Mutations in a minibinder designed against UPF0235 protein DEALK_10200

The target was UPF0235 protein DEALK_10200, with this sequence: MSQAYVNFRVQPGAKKTEAVGFYAGSIKIKVAAVPEKGAANAALIEYLSRELGLPKDAIQIIRGHFGRNKSVAFEGLTPEEVKRRLIP

The starting minibinder was: DRMLDFIMSEIDRMLGGNGESFYGLSKKELRKMVKKMVKIYKKGLSKKEMKKELYKLLKKYNFSEEDILDIIFVFMFFAKQYEKKVEEENQ

The two are predicted to dock like this:
């Protein structure tokens, strides 16, 4: 098993990007980005890279490119490690 | 079919245990759809023609255009993961 999958519920238009808790089994993240699909995805990846200490190429959105519910693949961490680091 | 089983397993892992369906499909419906997508993948078409065939298949379901693009991406991502797994086994 080389990839961890974690699901996110993304809320764009925030002042600050931050994980704010769980939402229906996903991690809810407010994203500081204009309401444009590419901007929210880029902000999400930047935030996850910084918070998890992973290079951006270890983080890939694999589902939900156009919607608020996203599935993200991670190399180098388990799903539990990702969740623990984002919501301690 | 090893590829079909692999992709179904990866979709299950991606969805987790929160009861979410894959774009509203039952597990049986999803398997039938993915089986057809695997048949298209195995035709050996160019990437462009393969995506065109996948798009035509998915248009037969009641997906939005955005969902069709997402489903193609998910399928291609897992198909690539399967090919990498097979490559590693042959080394």
């Amino acid at each position: 098993m080389s990839q961890a999958y974690v699901n996110f519920r993304v809320q764009p238009g925030a002042k600050k990007t931050e994980a704010v808790g769980f939402y229906a089994g996903s991690i809810k993240i407010k994203v500081a980005a204009v309401p444009e699909k590419g901007a929210a995805n880029a902000a999400l990846i930047e935030y996850l890279s910084r918070e998890l200490g992973l290079p951006k190429d270890a983080i890939q959105i694999i589902r939900g490119h156009f919607g608020r519910n996203k599935s993200v693949a991670f190399e180098g961490l388990t799903p539990e490690e990702v969740k623990r680091r984002l919501i301690p | 079919d090893r590829m079909l089983d692999f992709i179904m397993s990866e979709i299950d892992r991606m969805l987790g245990g929160n009861g979410e369906s894959f774009y509203g499909l039952s597990k049986k419906e999803l398997r039938k759809m993915v089986k057809k997508m695997v048949k298209i993948y195995k035709k050996g078409l160019s990437k462009k023609e393969m995506k065109k065939e996948l798009y035509k298949l998915l248009k037969k379901y009641n997906f939005s255009e955005e969902d069709i693009l997402d489903i193609i991406f998910v399928f291609m991502f897992f198909a690539k993961q399967y090919e990498k797994k097979v490559e590693e086994e042959n080394q």

Every structure and every effect on binding described here was computed rather than measured.

Round 1 introduced D70E and F77H into the binder's fourth helix. Predicted affinity worsened. D70 had hydrogen-bonded to the backbone of target G64 and H65 and made a further bond to H65; the longer glutamate kept only the backbone bonds, while reaching target R63. F77 had covered target Q60, I62 and A73, whereas the smaller, more polar histidine held only I62 and bonded to target Q3. Binder L69 also left target F66. Either mutation could have been responsible, and neither was kept.

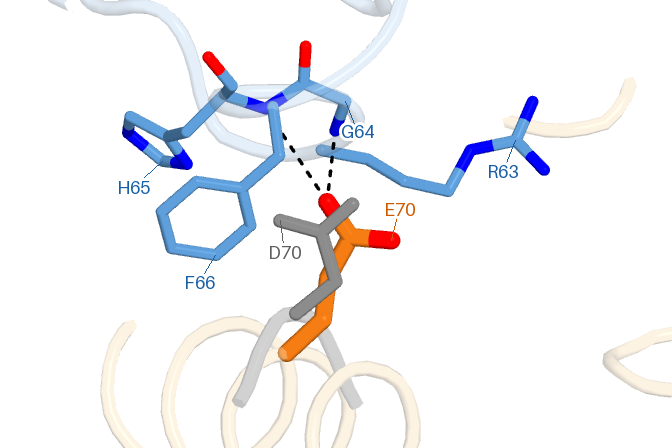
D70E beside target R63, G64, H65 and F66, with the old side chain gray, the new one orange and the target's residues blue. Dashes in these pictures mark polar contacts in a single prediction; the text follows the consensus of the predictions, so the two can differ.

Round 2 paired D70E with F77K. The predicted outcome was a large loss of affinity, and the complex could not be modelled reliably. Since the glutamate was the same as before, the lysine probably explained the steeper fall: a flexible, charged chain is a poor substitute for a ring lying on target I62 and A73. The starting design stood.

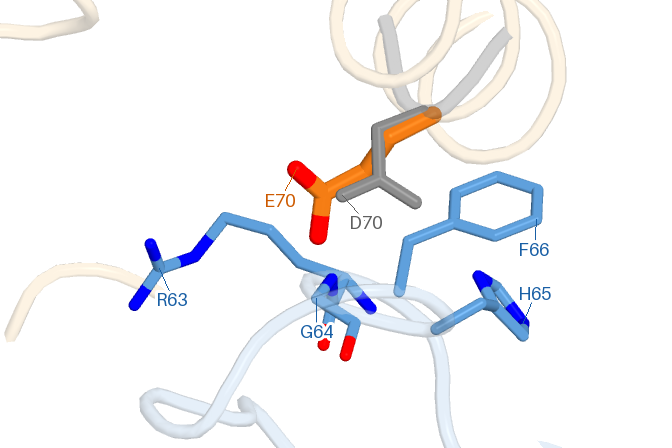
D70E, with the variant laid onto the earlier design's pose, beside target R63, G64, H65 and F66.

Round 3 made V74T, also in helix 4. Modelling suggested that the binder gained affinity. Valine had rested against target R63, while threonine hydrogen-bonded to the backbone of target I62, and binder D70 now packed against R63. Threonine has nearly the shape of valine with a hydroxyl in place of a methyl, so it probably supplied a partner for the backbone without needing more room. This became the best design so far.

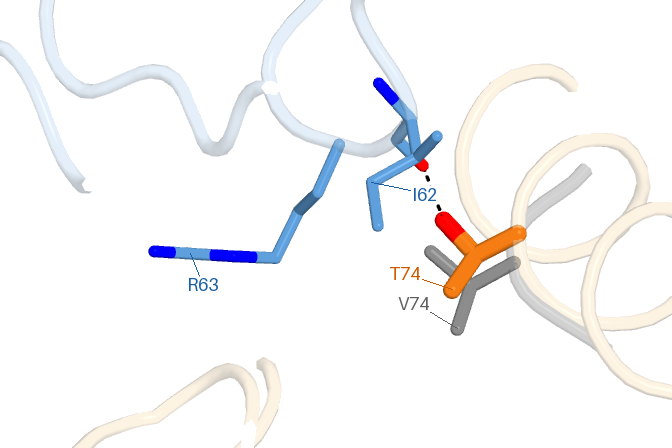
V74T beside target I62 and R63.

Round 4 tried I40V in helix 2, and engagement with the target was predicted to remain about steady. Neither residue made a consistent contact with the target, which presumably explained why losing a methyl group mattered so little. The mutation was not retained.

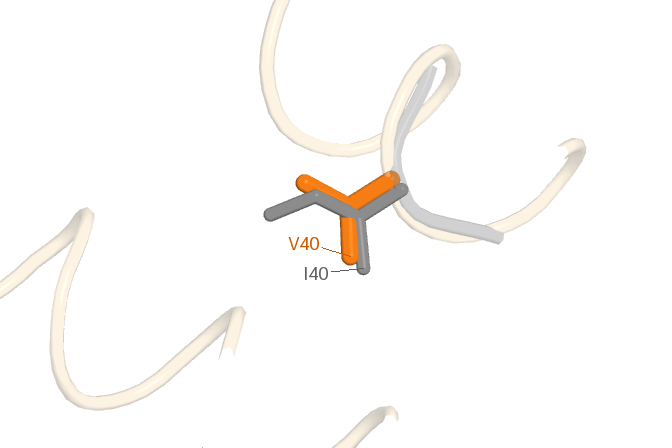
I40V, with no target residue close enough to be drawn.

Round 5 combined M14D in helix 1 with F77H. Relative to the best design so far, the pair greatly weakened the predicted association and left no trustworthy binding geometry. M14 had nestled among target Y5, I62, R63 and S71, with its backbone bonded to target N7. A short, charged aspartate would fill that space poorly and be costly to bury, but the F77 ring was replaced too, so the blame could not be divided. Both were discarded.

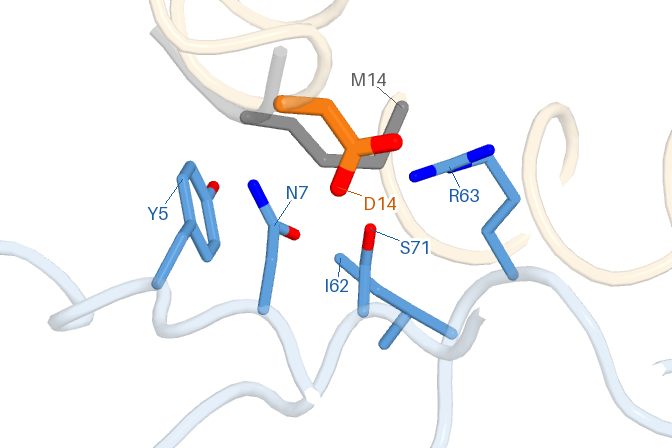
M14D, with the variant laid onto the earlier design's pose, beside target Y5, N7, I62, R63 and S71.

Round 6 tested R13P in helix 1. Set against the best design so far, its computed affinity came out far behind, with no dependable model of the complex. R13 had bonded to the backbone of target Q3 and lain against target Y5. Proline lacks that reach and has no amide hydrogen to give to the helix, so it may also have disturbed the neighbouring binder residues E10 and M14. Arginine stayed.

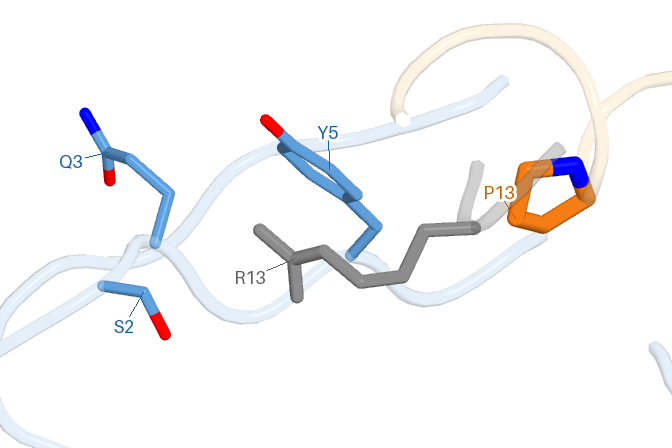
R13P, with the variant laid onto the earlier design's pose, beside target S2, Q3 and Y5.

Round 7 brought in T74F and F77Y. Predicted affinity worsened sharply. Phenylalanine at 74 leaned on target R63 but gave up the bond to the I62 backbone, and binder Y23 lost its own contact with R63. Tyrosine at 77 still covered target Q60, I62 and A73, though no longer Q3. Bulk in place of the small hydroxyl-bearing residue at 74 seemed the likelier problem, although it was not tested alone. The pair was dropped.

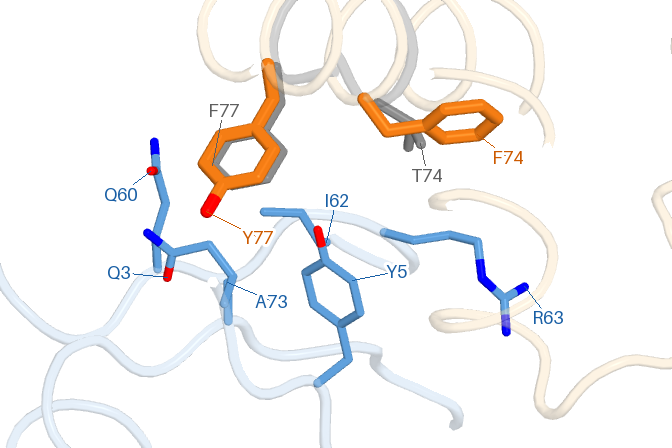
F77Y and T74F beside target Q3, Y5, Q60, I62, R63 and A73.

Round 8 made F22E, in the loop after helix 1. The prediction was essentially no change in affinity. The phenylalanine had packed against target R63, and the glutamate formed a salt bridge with it instead; binder L15 moved into contact with R63 as Y23 withdrew. Arginine can accommodate either a ring or an acid, and the exchange apparently balanced out. F22 was retained.

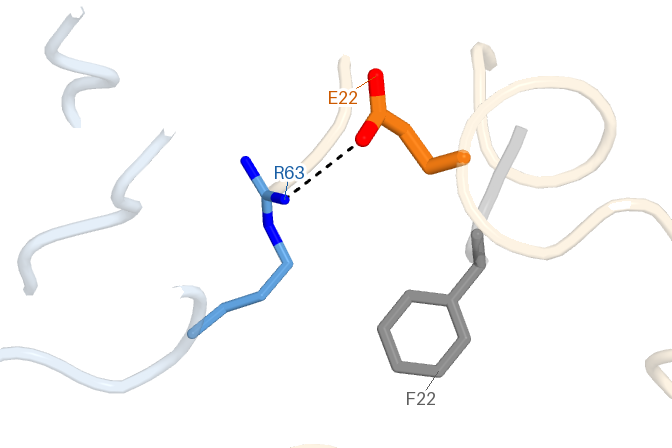
F22E beside target R63.

Round 9 joined E20K, in the same loop, to F78M in helix 4. Modelling suggested that the binder lost much of its affinity. E20 had formed a salt bridge with target R63, whereas lysine, carrying the same charge as arginine, only grazed target A24. F78 had sat against target Y5 and I62, which methionine scarcely reached. Binder D70 also lost R63, and a new contact between binder Q81 and target Q3 evidently did not compensate. Neither mutation went forward.

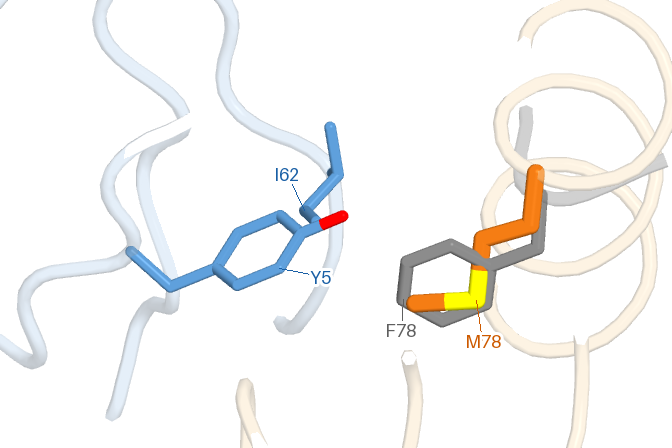
F78M beside target Y5 and I62.

Round 10 tried R13D with L69Y in helix 4, and the variant's engagement with the target was predicted to fade. Aspartate still touched target Y5 but could not replace arginine's hydrogen bond to the Q3 backbone. Tyrosine kept leucine's contact with target F66 and added H65, while binder D70 slipped off target R63. The lost contacts may have outweighed the added one, and the pair was set aside.

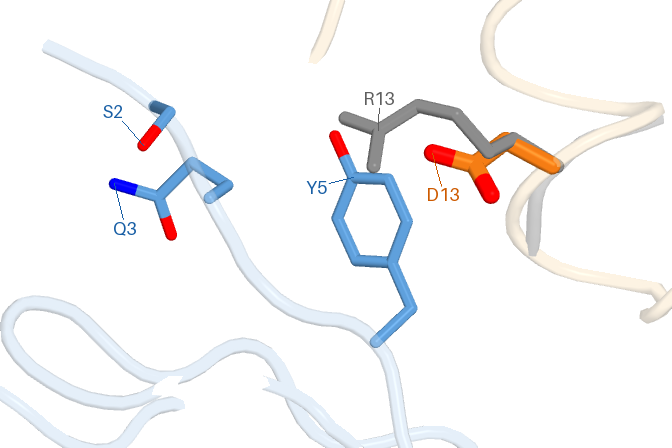
R13D beside target S2, Q3 and Y5.

Round 11 placed E66I and F77I in helix 4. Relative to the best design so far, they weakened the modelled association considerably. Isoleucine at binder position 66 met target F66 as glutamate had, but at 77 it reached only target I62, abandoning Q3, Q60 and A73. Binder D70 shifted from target R63 and G64 toward F66 and G67, losing a bond to H65. A branched aliphatic chain probably could not cover the surface that the flat ring had. Both were rejected.

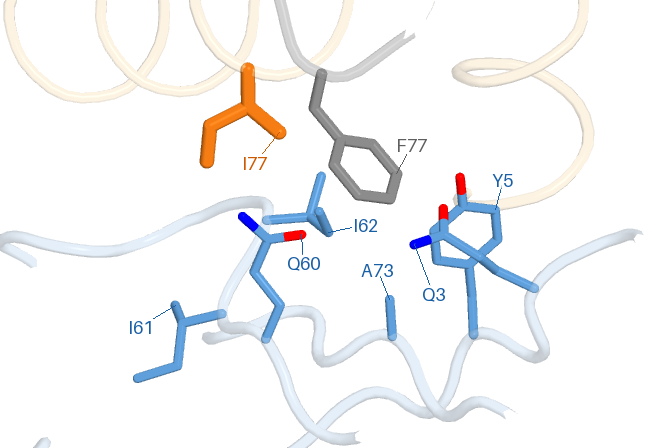
F77I beside target Q3, Y5, Q60, I61, I62 and A73.

Round 12 combined E66D and F78I. The variant's predicted affinity came out far behind that of the best design so far. Aspartate stayed against target F66 and added a salt bridge to target K37, and binder Q81 gained target Q3. Isoleucine at 78, however, lost target I62 and only brushed Y5. As with methionine, the thinner packing there was the more plausible cause, and the variant was not kept.

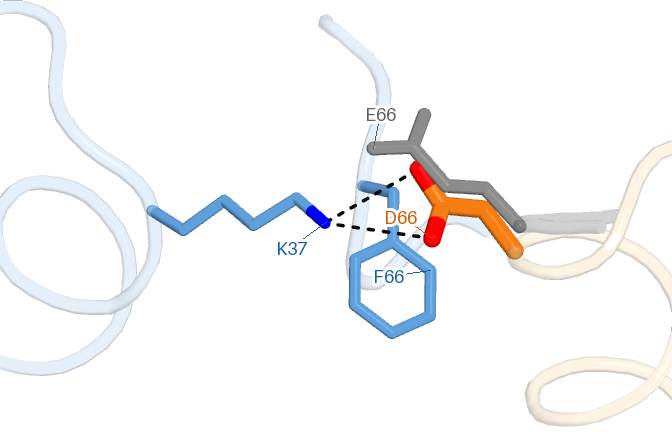
E66D beside target K37 and F66.

Round 13 introduced F73N and T74Y, side by side in helix 4. Predicted affinity worsened greatly, and the binder could not be placed on the target with confidence. Binder F73 had packed against target I62 and H65, and T74 had bonded to the I62 backbone. Asparagine removed nonpolar surface while tyrosine put a large ring where a small residue had fitted, and either could have unseated the helix. Neither was adopted.

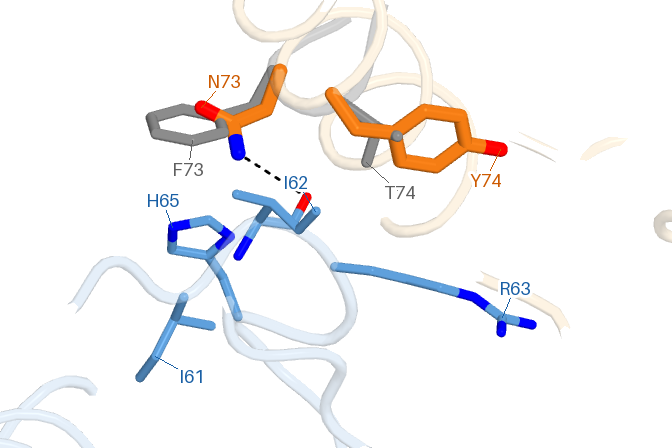
F73N and T74Y beside target I61, I62, R63 and H65.

Round 14 made the chemically modest mutations E20D and D70N. The predicted outcome was a large loss of affinity. The shorter acid at 20 lost its salt bridge to target R63 and found no other lasting partner. Asparagine at 70 bonded to the backbone of target H65 and F66, but gave up R63, the G64 backbone bond and the additional bond to H65. Length at 20 and charge at 70 might each have mattered; both original residues stayed.

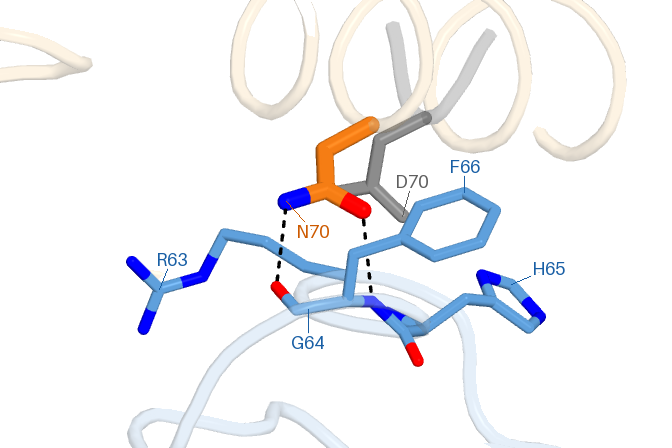
D70N beside target R63, G64, H65 and F66.

Round 15 paired K47E in helix 3 with E66D. Modelling suggested that the binder retained about the same affinity. Position 47 stayed clear of the target, and aspartate at 66 again touched target F66 and formed a salt bridge with K37. That bridge apparently added little, and the neutral result pointed to F78I as the cause of the loss in round 12. The V74T design remained the best so far.

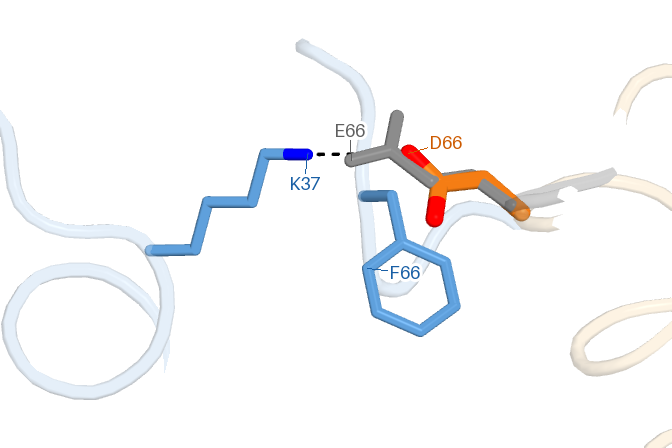
E66D beside target K37 and F66.

Round 16 tried E66N and Q81E, toward opposite ends of helix 4, and engagement with the target was predicted to intensify. Asparagine packed against target F66 just as glutamate had, and residue 81 made only a glancing contact with target Q3 before and after. The contacts did not explain the gain, nor could it be assigned to one mutation. Both joined V74T in the best design so far.

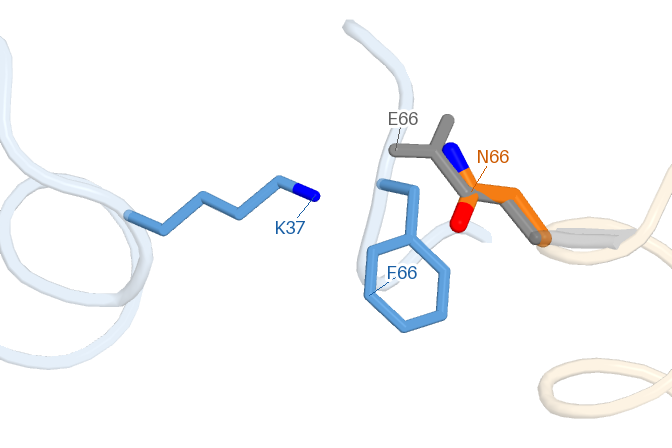
E66N beside target K37 and F66.

Round 17 combined L54N in helix 3 with F73L. Relative to the best design so far, the pair strengthened the predicted association. Position 54 had no persistent target contact in either form. Leucine at 73 kept target H65 but let go of I62, and binder D70 gained packing against target F66. A smaller, still nonpolar residue may have let the helix settle against this target loop, though an indirect effect of L54N could not be excluded. Both were carried forward.

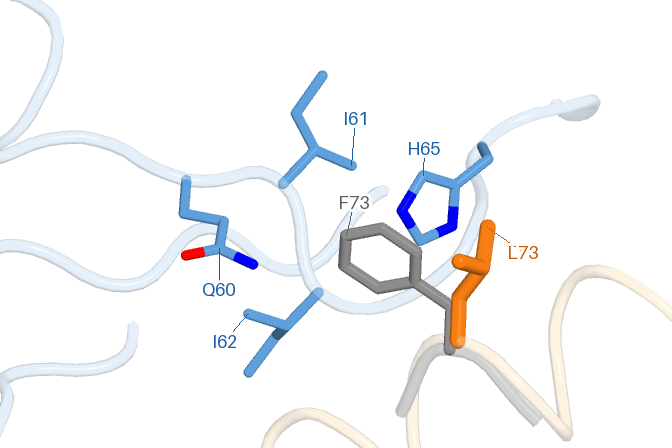
F73L beside target Q60, I61, I62 and H65.

Round 18 tested E10M in helix 1 with F77L. Against the best design so far, the variant's computed affinity came out far behind, and no reliable complex emerged. E10 had both packed against and hydrogen-bonded to target Y5, a bond methionine is poorly suited to make. F77 had spanned target Q3, Y5, Q60, I62 and A73, probably too broad a patch for leucine. The effects could not be separated, and both mutations were dropped.

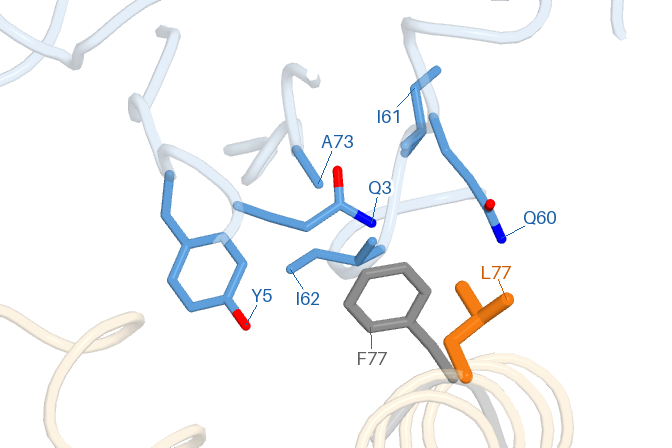
F77L, with the variant laid onto the earlier design's pose, beside target Q3, Y5, Q60, I61, I62 and A73.

Round 19 put Y23P in the loop after helix 1, together with D70N. Predicted affinity worsened sharply. Y23 had only skimmed target R63 and G64, and proline lost even that, perhaps also reshaping the loop. Asparagine at 70 again surrendered target R63, the G64 backbone bond and the extra bond to H65. That repeated pattern suggested a need for the aspartate, although D70N was never tried alone. The pair was not kept.

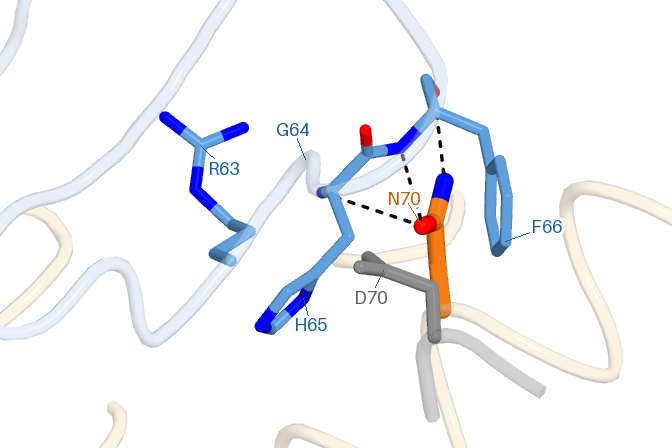
D70N beside target R63, G64, H65 and F66.

The best design overall came from round 17 and carried L54N, E66N, F73L, V74T and Q81E. Its complex was modelled with confidence, and it was predicted to bind far better than the starting design. Its sequence was: DRMLDFIMSEIDRMLGGNGESFYGLSKKELRKMVKKMVKIYKKGLSKKEMKKENYKLLKKYNFSENDILDIILTFMFFAKEYEKKVEEENQ

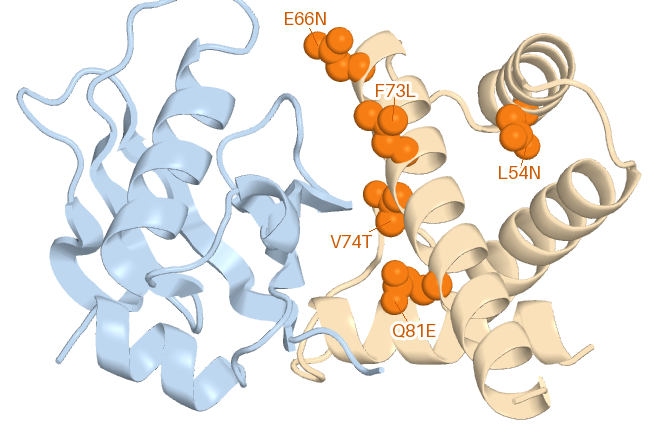
The whole final complex, with the target pale blue, the binder pale orange and the side chains that differ from the start shown as orange spheres.

The predictions favored broad nonpolar coverage of the target's strands around Y5 and I62, supplied by binder M14, F77 and F78. Every variant that replaced one of these fared worse, though each also carried another mutation. At the edge of this patch, they favored long polar side chains: E10 to bond with target Y5, and R13 to reach Y5 and the Q3 backbone.

Along target I62 to F66, the predictions favored a close fit to the backbone. A small hydrogen-bonding residue at binder position 74 gave the only gain traced to a single mutation, and aspartate at 70 appeared to suit the G64 and H65 backbone better than glutamate or asparagine. Leucine served at binder positions 69 and 73, against target F66 and H65 respectively, while position 66 tolerated different polar residues. Target R63 accepted either a ring or an acid at binder position 22. Variants that altered binder E20 did badly, although its salt bridge to R63 was not a feature of the final model.

What the predictions argued against was charge in place of the nonpolar residues at 14 and 77, loss of the phenylalanines at 77 and 78, large rings at 74, and proline in the contacting stretch of helix 1. New salt bridges to target K37 or R63 brought no evident gain in predicted affinity.